Client: The target is a MarR family DNA-binding transcriptional regulator from Bacillota.

Target sequence: MTLHYQLMRTHTALGRRIFARAQKELGLSSGQPKVLDALLENEGSDQKTLAKLCEIEQATLGNIIMRMEENGLVERRQKAGNRRSFYVYLTEHGKTVAEQMKVIFDEEDTNALQLLSKDEQQLAEELLDKIWQGINNISGGDKA

Starting minibinder: PTVADKVKDLISDVEGLAVFWNLDRKASAALMQRLRESVDRGEDNDVVYEALIDYLNAYAPYMPLEAEDEIAKIEAVRAAS

Here is the predicted structure of the unmutated complex.
């Protein structure tokens, strides 16, 4: 079977499960889980840094943060001595939701890997990384 | 909520799918910005609905159920307007 078909069907199957749970269990819109995940480890980042961490455009992140702030998941603050930049923090509610979203990610990853031994899981991760690096070198060899 | 608010919510929903499914980030961001500007200028919302549906159809192979559901939401907002 071809690589592109296997990647597509696997991604679609996993994403469907994660998206459905995020929406049903936590009421999240589809852009919010990625931002919550980044904030859980990087609370207090500015929007430029968060966009880089999420691998999305700054304007896209700004729109998502605005909606998250309206829904009480995040708040923006200025730090002393820096009045031009806003830093993004989880609210108490946002932190609870982000931790629950992390559980969803962890559970769905564990379920997807359940037929693999620990050695096979490690090898699969390494092989997918090599494939990803090979693909990105085709487009001109830019390195992250 | 105004009709403009509902249309902007649709743009945000599709933008979120682009983020979740890791779609072409620059092209998607440029499209969503252009559509928001169209709403802000008070232009015909049918242009926005059609552009979002075309986008969803183009990316449906990666997210077929999500694209179908979102198209139905767009059509419901369009019909109610």
């Amino acid at each position: 079977m071809t690589l592109h078909y296997q990647l597509m069907r696997t991604h679609t199957a996993l994403g469907r499960r994660i998206f459905a749970r995020a929406q049903k269990e936590l009421g999240l819109s589809s852009g919010q889980p990625k931002v919550l995940d980044a904030l859980l480890e990087n609370e207090g980042s500015d929007q430029k840094t968060l966009a880089k961490l999420c691998e999305i455009e700054q304007a896209t992140l700004g729109n998502i943060i605005m909606r998250m702030e309206e829904n009480g998941l995040v708040e923006r603050r200025q730090k002393a001595g820096n009045r031009r930049s806003f830093y993004v923090y989880l609210t108490e509610h946002g932190k609870t939701v982000a931790e629950q979203m992390k559980v969803i990610f962890d559970e769905e990853d564990t379920n997807a890997l359940q037929l693999l031994s620990k050695d096979e899981q490690q090898l699969a991760e390494e092989l997918l990384d090599k494939i990803w690096q090979g693909i990105n070198n085709i487009s001109g060899g830019d390195k992250a | 909520p105004t009709v403009a608010d509902k249309v902007k919510d649709l743009i945000s929903d599709v933008e979120g799918l682009a983020v979740f499914w890791n779609l072409d980030r620059k092209a998607s961001a440029a499209l969503m910005q252009r559509l928001r500007e169209s709403v802000d200028r008070g232009e015909d919302n049918d242009v926005v609905y059609e552009a979002l549906i075309d986008y969803l159809n183009a990316y449906a192979p990666y997210m077929p159920l999500e694209a179908e559901d979102e198209i139905a939401k767009i059509e419901a907002v369009r019909a109610a307007s």

Consultant: All the structures and binding outcomes here are computed predictions, not measurements.

Client: What does G16H, in the binder's first helix, do?

Consultant: It is predicted to destabilize the complex. The backbone of G16 hydrogen-bonds to target S30, and with histidine there the binder has no reliable placement. Such a close approach may leave little room for a side chain. The template, meaning the best design so far, remains the starting sequence.

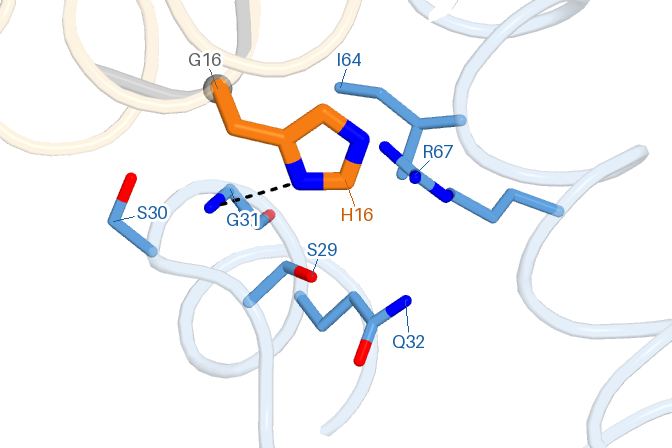
G16H near target S30, G31, I64 and R67, with the old side chain gray, the new one orange and target residues blue. In every panel, a dashed line is a polar contact in that particular model; only those that persist from model to model count as bonds in the text.

Client: What about F20Y in helix 1 with K26I in helix 2?

Consultant: Predicted affinity is lower, so neither is kept. In the template, F20 rests against target G15, I18, F19 and S30, while K26 lies against target E57. The variant adds a hydroxyl to the ring and removes a positive charge beside an acid. Either could matter, but its position is too uncertain to tell.

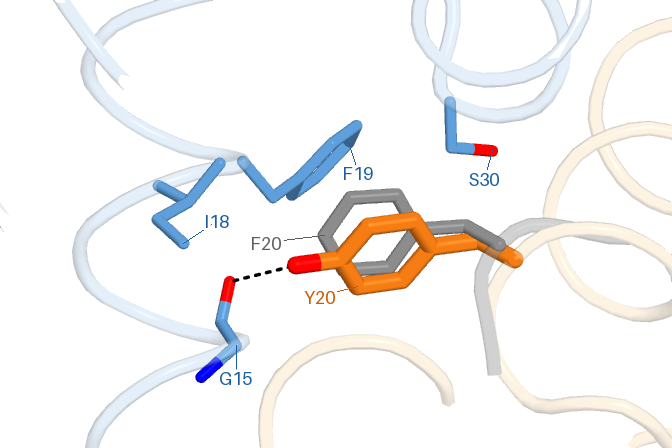
F20Y with target G15, I18, F19 and S30.

Client: And W21Q, also in helix 1?

Consultant: That mutation is predicted to impair binding. W21 covers H11, T12 and G15 on a target helix, where the glycine leaves space for a broad ring. Glutamine probably cannot replace that surface, and no dependable binding arrangement emerges. W21 stays.

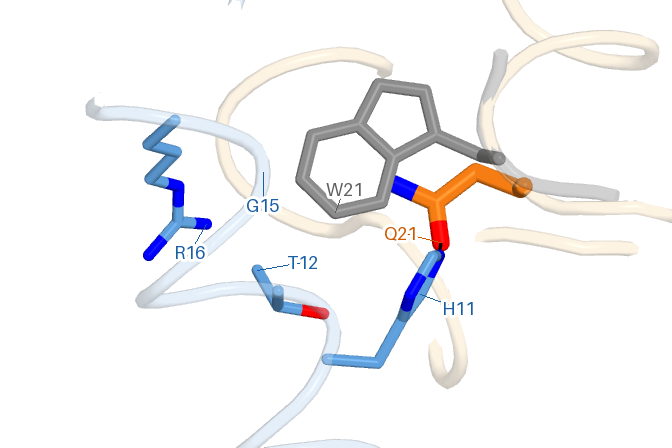
W21Q beside target H11, T12, G15 and R16.

Client: How do D9W and L17N fare together in that same binder helix?

Consultant: The modelled interaction gets weaker, and both are dropped. D9 only grazes target R67, whereas L17 contacts target F19 and S30 and hydrogen-bonds to S30 through its backbone. Losing leucine's nonpolar surface could hurt, as could the bulky tryptophan, but the variant has no trustworthy structure to interpret.

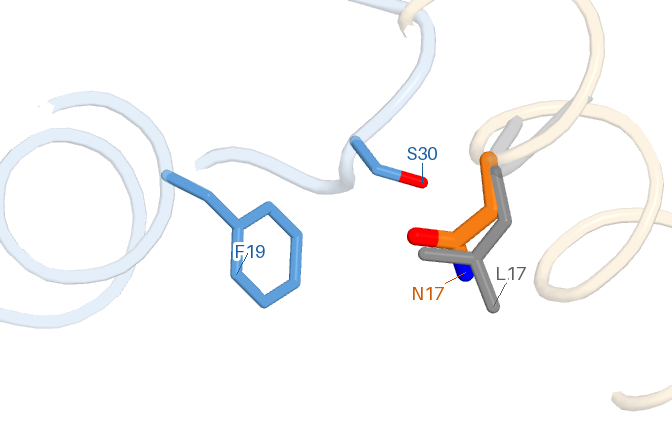
L17N near target F19 and S30, with the variant laid onto the template's pose.

Client: What happens with F20N?

Consultant: This variant is predicted to bind more tightly and becomes the template. N20 gives up the ring's contacts with target G15 and I18 but still touches F19 and S30, and it adds hydrogen bonds to S30 and the backbone of G31. A compact amide seems to suit the polar groups of this target loop.

The neighbours adjust too. Binder G16 moves its backbone hydrogen bond from target S30 to G31, W21 reaches target R16, and N22 hydrogen-bonds to target K34. Binder L17 loses its contact with target F19 and its bond to S30.

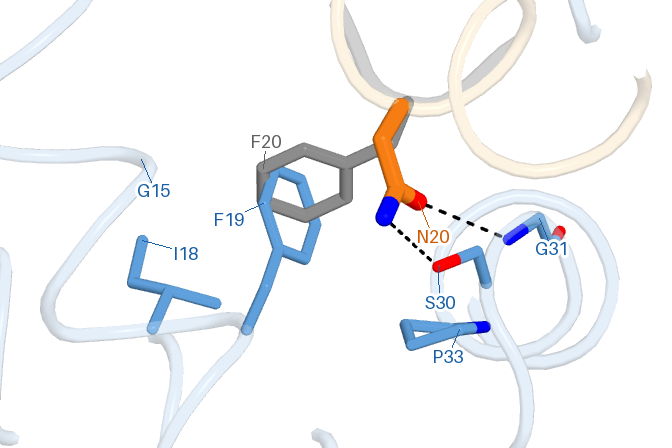
F20N among target G15, I18, F19, S30, G31 and P33.

Client: What does E15T do in helix 1?

Consultant: It lowers predicted affinity, so E15 is retained. The glutamate lies along target T60 and N63 and hydrogen-bonds to N63. Threonine keeps only the T60 contact, presumably because it is too short to span both.

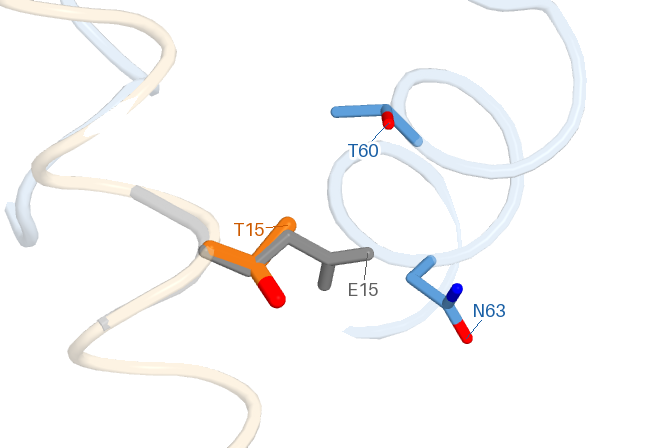
E15T beside target T60 and N63.

Client: How does N20Y compare with the template?

Consultant: It is predicted to bind far more weakly and is discarded. The binder can no longer be placed with confidence. Tyrosine can form hydrogen bonds, but its hydroxyl sits beyond a large ring, probably too far out to reproduce asparagine's bonds to target S30 and G31.

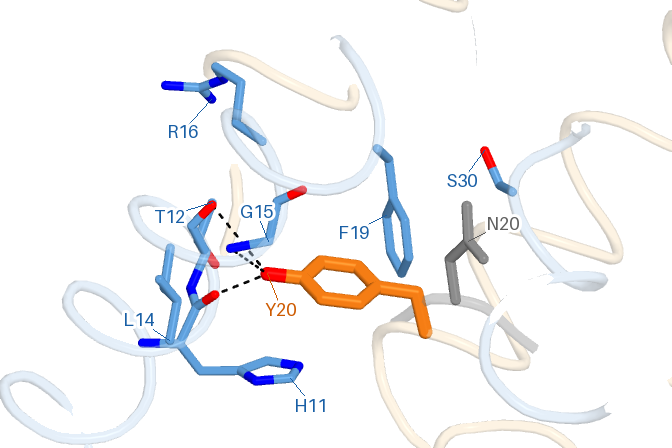
N20Y with target H11, T12, G15, R16, F19 and S30.

Client: And N20F combined with E66Y in helix 4?

Consultant: The pair is predicted to destabilize the complex greatly, so the template stands. It removes both the amide that bonds to the target loop and the salt bridge that E66 now makes with target R16. The resulting arrangement is unresolved, and the loss cannot be divided between the mutations.

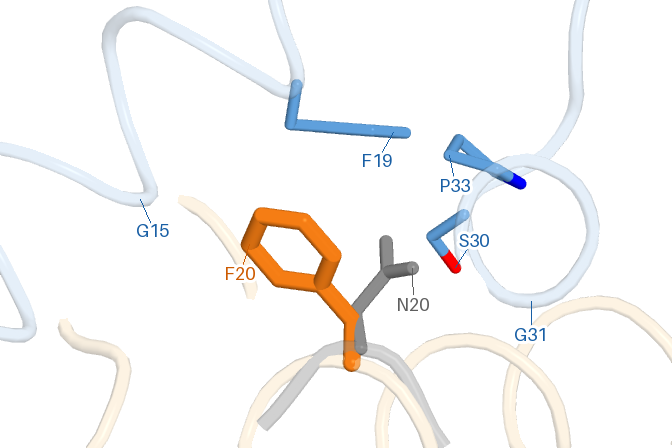
N20F near target G15, F19, S30, G31 and P33.

Client: What about D9L with D24N, in the loop after helix 1?

Consultant: Predicted binding is weaker, and neither carries forward. In this template D9 forms a salt bridge with target R67, while leucine finds no lasting partner. N24 preserves the aspartate's hydrogen bonds to target T60 and the E57 backbone, but no longer packs against E57. Binder E15 also shifts, gaining a bond to target T60 and losing its packing with N63. The missing salt bridge is a plausible cause, though it is not isolated.

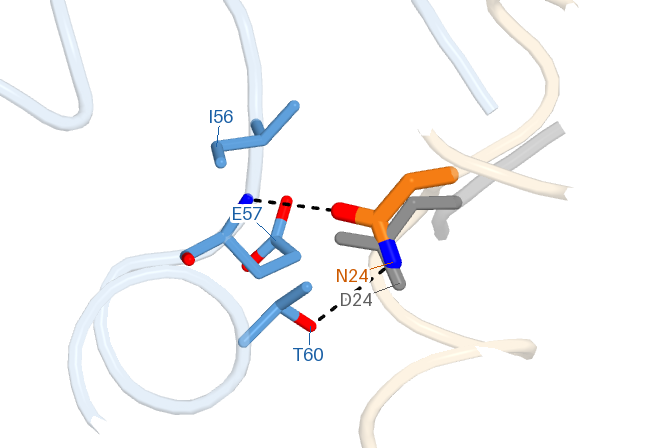
D24N beside target I56, E57 and T60.

Client: What is the result for N20T?

Consultant: The modelled interaction gets much weaker, so N20 stays. Threonine is small and polar, yet the variant settles into no convincing position. It branches close to the backbone and has less reach than asparagine, so it may be unable to engage target S30 and G31 together.

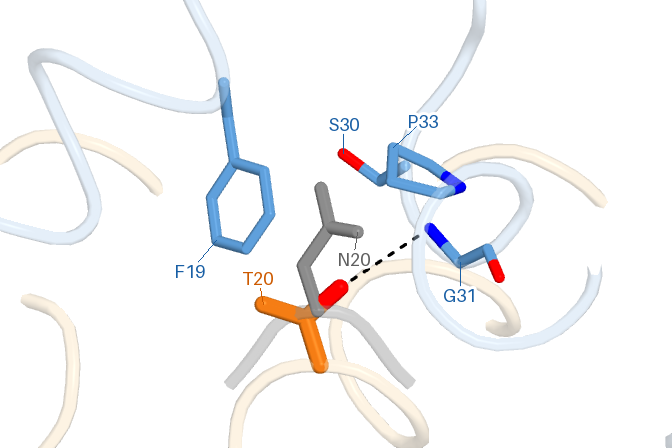
N20T with target F19, S30, G31 and P33.

Client: And K8M in helix 1?

Consultant: Predicted affinity is essentially unchanged, and the template keeps K8. The lysine merely brushes target R67 and methionine makes no persistent contact, which suggests a peripheral position.

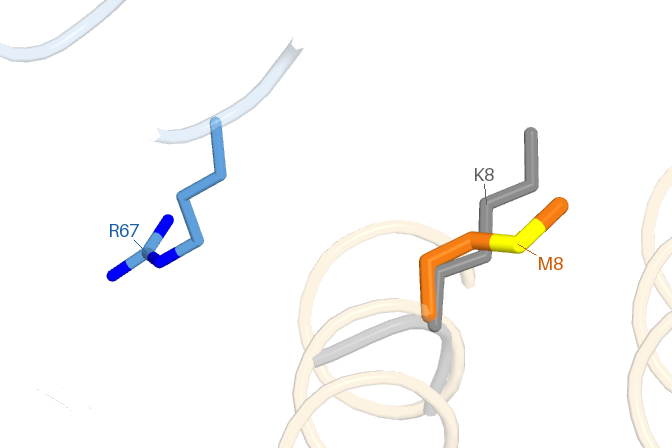
K8M near target R67.

Client: How does L17F do alongside A29G in helix 2?

Consultant: Together they are predicted to impair binding and are set aside. L17 sits against target S30, which the larger F17 hardly meets. A29 rests on target E57, whereas glycine only skims target T60. Binder K26 also loses its E57 contact, although E66 gains packing against target R16. A poorly fitting ring, the lost methyl group or glycine's tendency to loosen helices could each contribute.

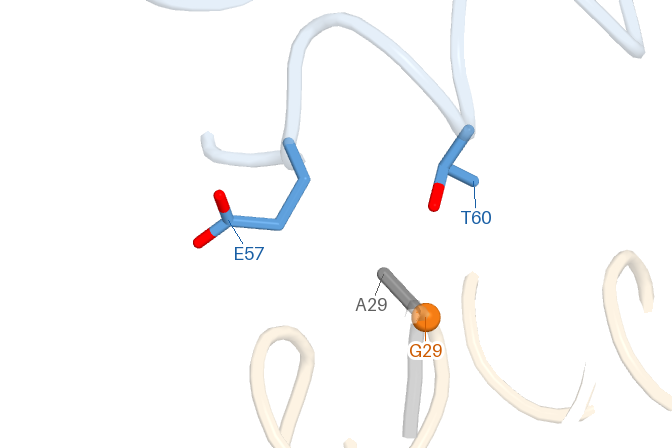
A29G beside target E57 and T60.

Client: What about L65E and E66D, both in helix 4?

Consultant: They are predicted to stabilize the complex, and both enter the template. Previously L65 packed against target R16 while E66 supplied the salt bridge. Now E65 does both jobs, and D66 has no regular contact with the target. Glutamate plausibly suits this spot because its methylene groups can lie along the arginine while its carboxylate pairs with the charge. Neither mutation is assessed alone, however.

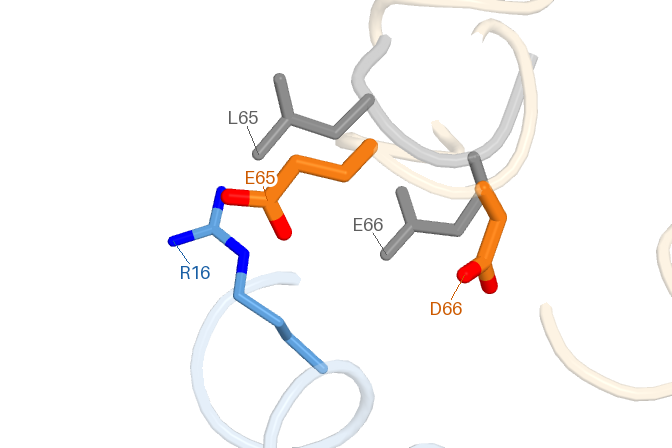
L65E and E66D with target R16.

Client: What comes of S12G in helix 1 with R25P in helix 2?

Consultant: Predicted affinity is higher, making this the new template. S12 leans on target R67, whereas G12 hydrogen-bonds to it through the backbone. R25 only grazes target E57, and P25 is similarly light on E55, I56 and E57. Elsewhere, the backbone of binder Y62 gains a bond to target T12, while D24 loses its packing with target I56 and E57 and its bond to E57.

Glycine may let the arginine approach the backbone, and proline is often comfortable at the start of a helix. With contacts both gained and lost, the cause remains uncertain.

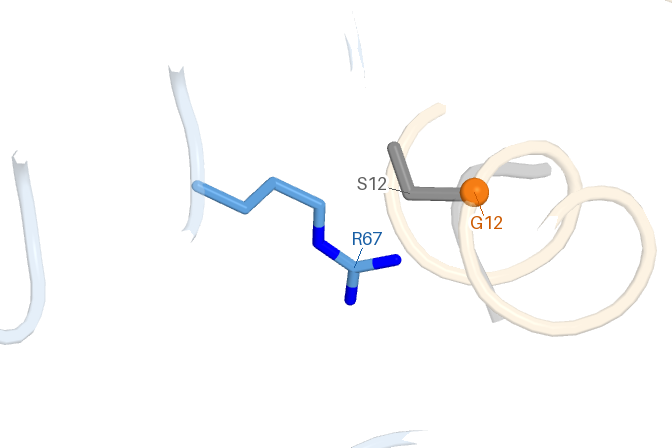
S12G beside target R67.

Client: And N20W with P61G in helix 3?

Consultant: This variant is predicted to bind more weakly and is not adopted. W20 spreads over target G15, I18, F19, S30 and F105 and hydrogen-bonds to the G15 backbone, but asparagine's bonds to S30 and G31 disappear. The backbones of binder G16 and L17 regain bonds to target S30, while W21 loses target F19 and N22 loses target K34. G61 lacks the proline's faint contact with target M8 and T12. Broader packing apparently does not offset these losses, though the glycine's flexibility may also count.

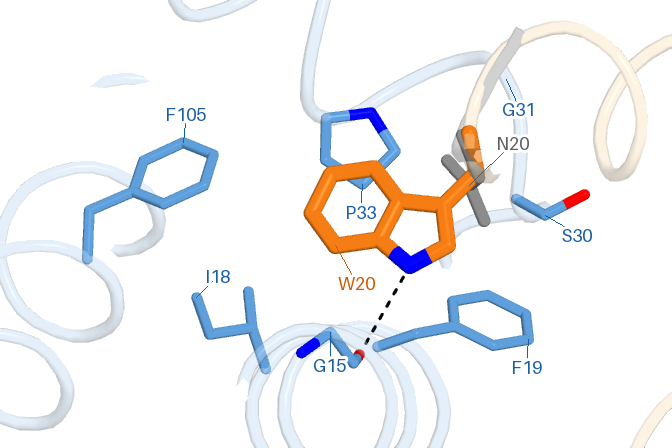
N20W among target G15, I18, F19, S30, G31 and F105.

Client: What does N20D do?

Consultant: The modelled interaction stays about as strong, and N20 remains in the template. Aspartate keeps the contacts with target F19 and S30 and the hydrogen bond to the G31 backbone, losing the bond to S30. This suggests that the shape the two residues share, and the bond to G31, matter more than the bond to S30.

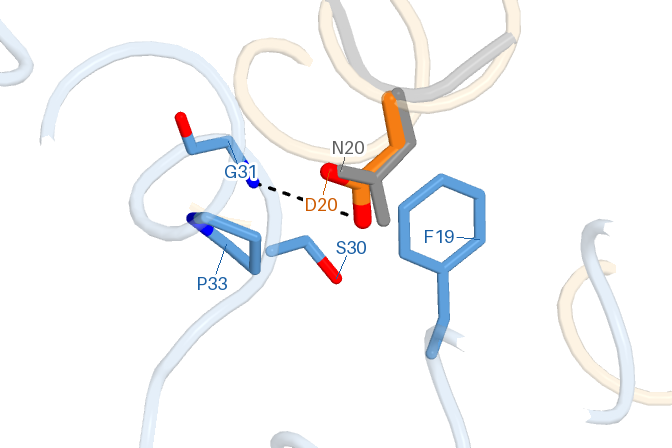
N20D with target F19, S30, G31 and P33.

Client: How about Y62V in helix 3 with E68K in helix 4?

Consultant: The pair is predicted to improve binding and joins the template. V62 retains tyrosine's backbone hydrogen bond to target T12, so that bond does not need the ring. Position 68 makes no sustained target contact with either charge. Binder W21 gains a backbone hydrogen bond to target H11, perhaps through a small change in seating, but the mutated residues' own contacts do not explain the result.

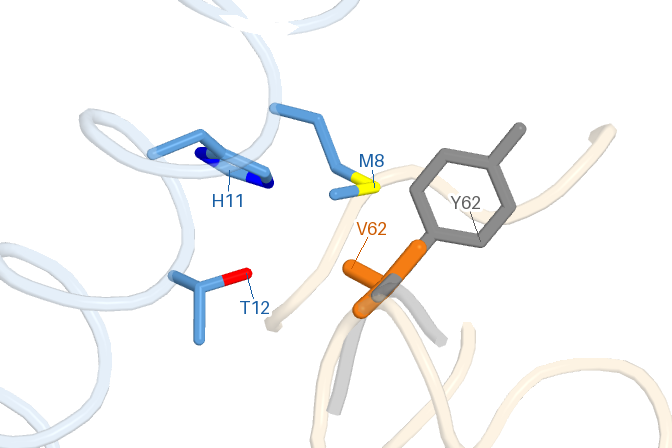
Y62V near target M8, H11 and T12.

Client: And N20L?

Consultant: Predicted affinity is far lower, so the template is unchanged. Leucine resembles asparagine in size and branching, but its side chain cannot hydrogen-bond to target S30 or G31, and the variant has no well-defined placement. Shape alone appears insufficient.

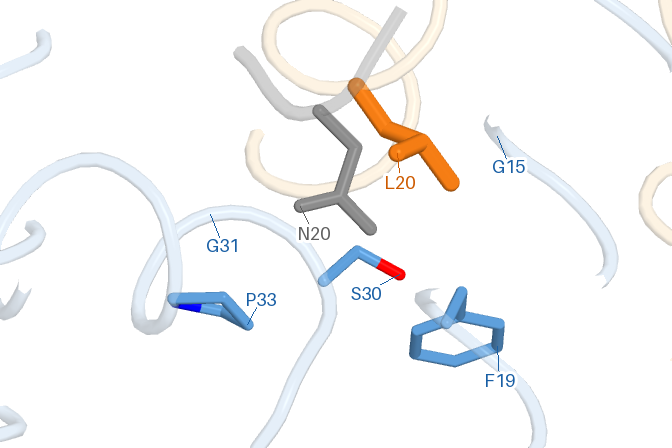
N20L beside target G15, F19, S30, G31 and P33.

Client: Which design is best overall?

Consultant: The one carrying S12G, F20N, R25P, Y62V, L65E, E66D and E68K. It is predicted to bind far more tightly than the starting design, and its interface is modelled with confidence.

Final sequence: PTVADKVKDLIGDVEGLAVNWNLDPKASAALMQRLRESVDRGEDNDVVYEALIDYLNAYAPVMPEDAKDEIAKIEAVRAAS

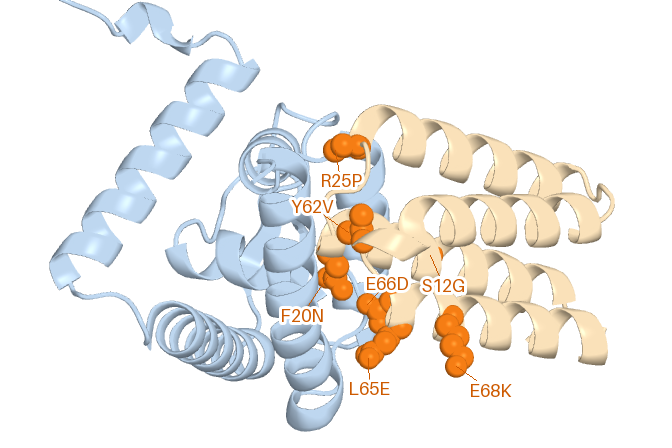
The whole final complex, with the target pale blue, the binder pale orange and side chains that differ from the start as orange spheres.

Client: So what does this target want from a binder?

Consultant: The predictions favor an interface carried mainly by helix 1. At binder position 20 they prefer asparagine, or about equally aspartate, touching target F19 and S30 and hydrogen-bonding to the G31 backbone. Around it they favor glycine at 16 against the same loop, tryptophan at 21 across the target helix from H11 to F19, and glutamate at 15 reaching target N63. Binder V19, nestled against target G31, K34, I56 and I64, and D13, paired with target R67, also contribute contacts but are never varied.

Evidence from paired mutations is less direct. It supports glutamate at 65 facing target R16, glycine at 12 offering its backbone to target R67, leucine at 17 beside target S30, and K26 and A29 against target E57.

The predictions argue against histidine at 16, glutamine at 21 and threonine at 15, and against aromatic residues, leucine or threonine at 20. That position seems to need both a compact shape and a polar group with the reach to meet the target loop.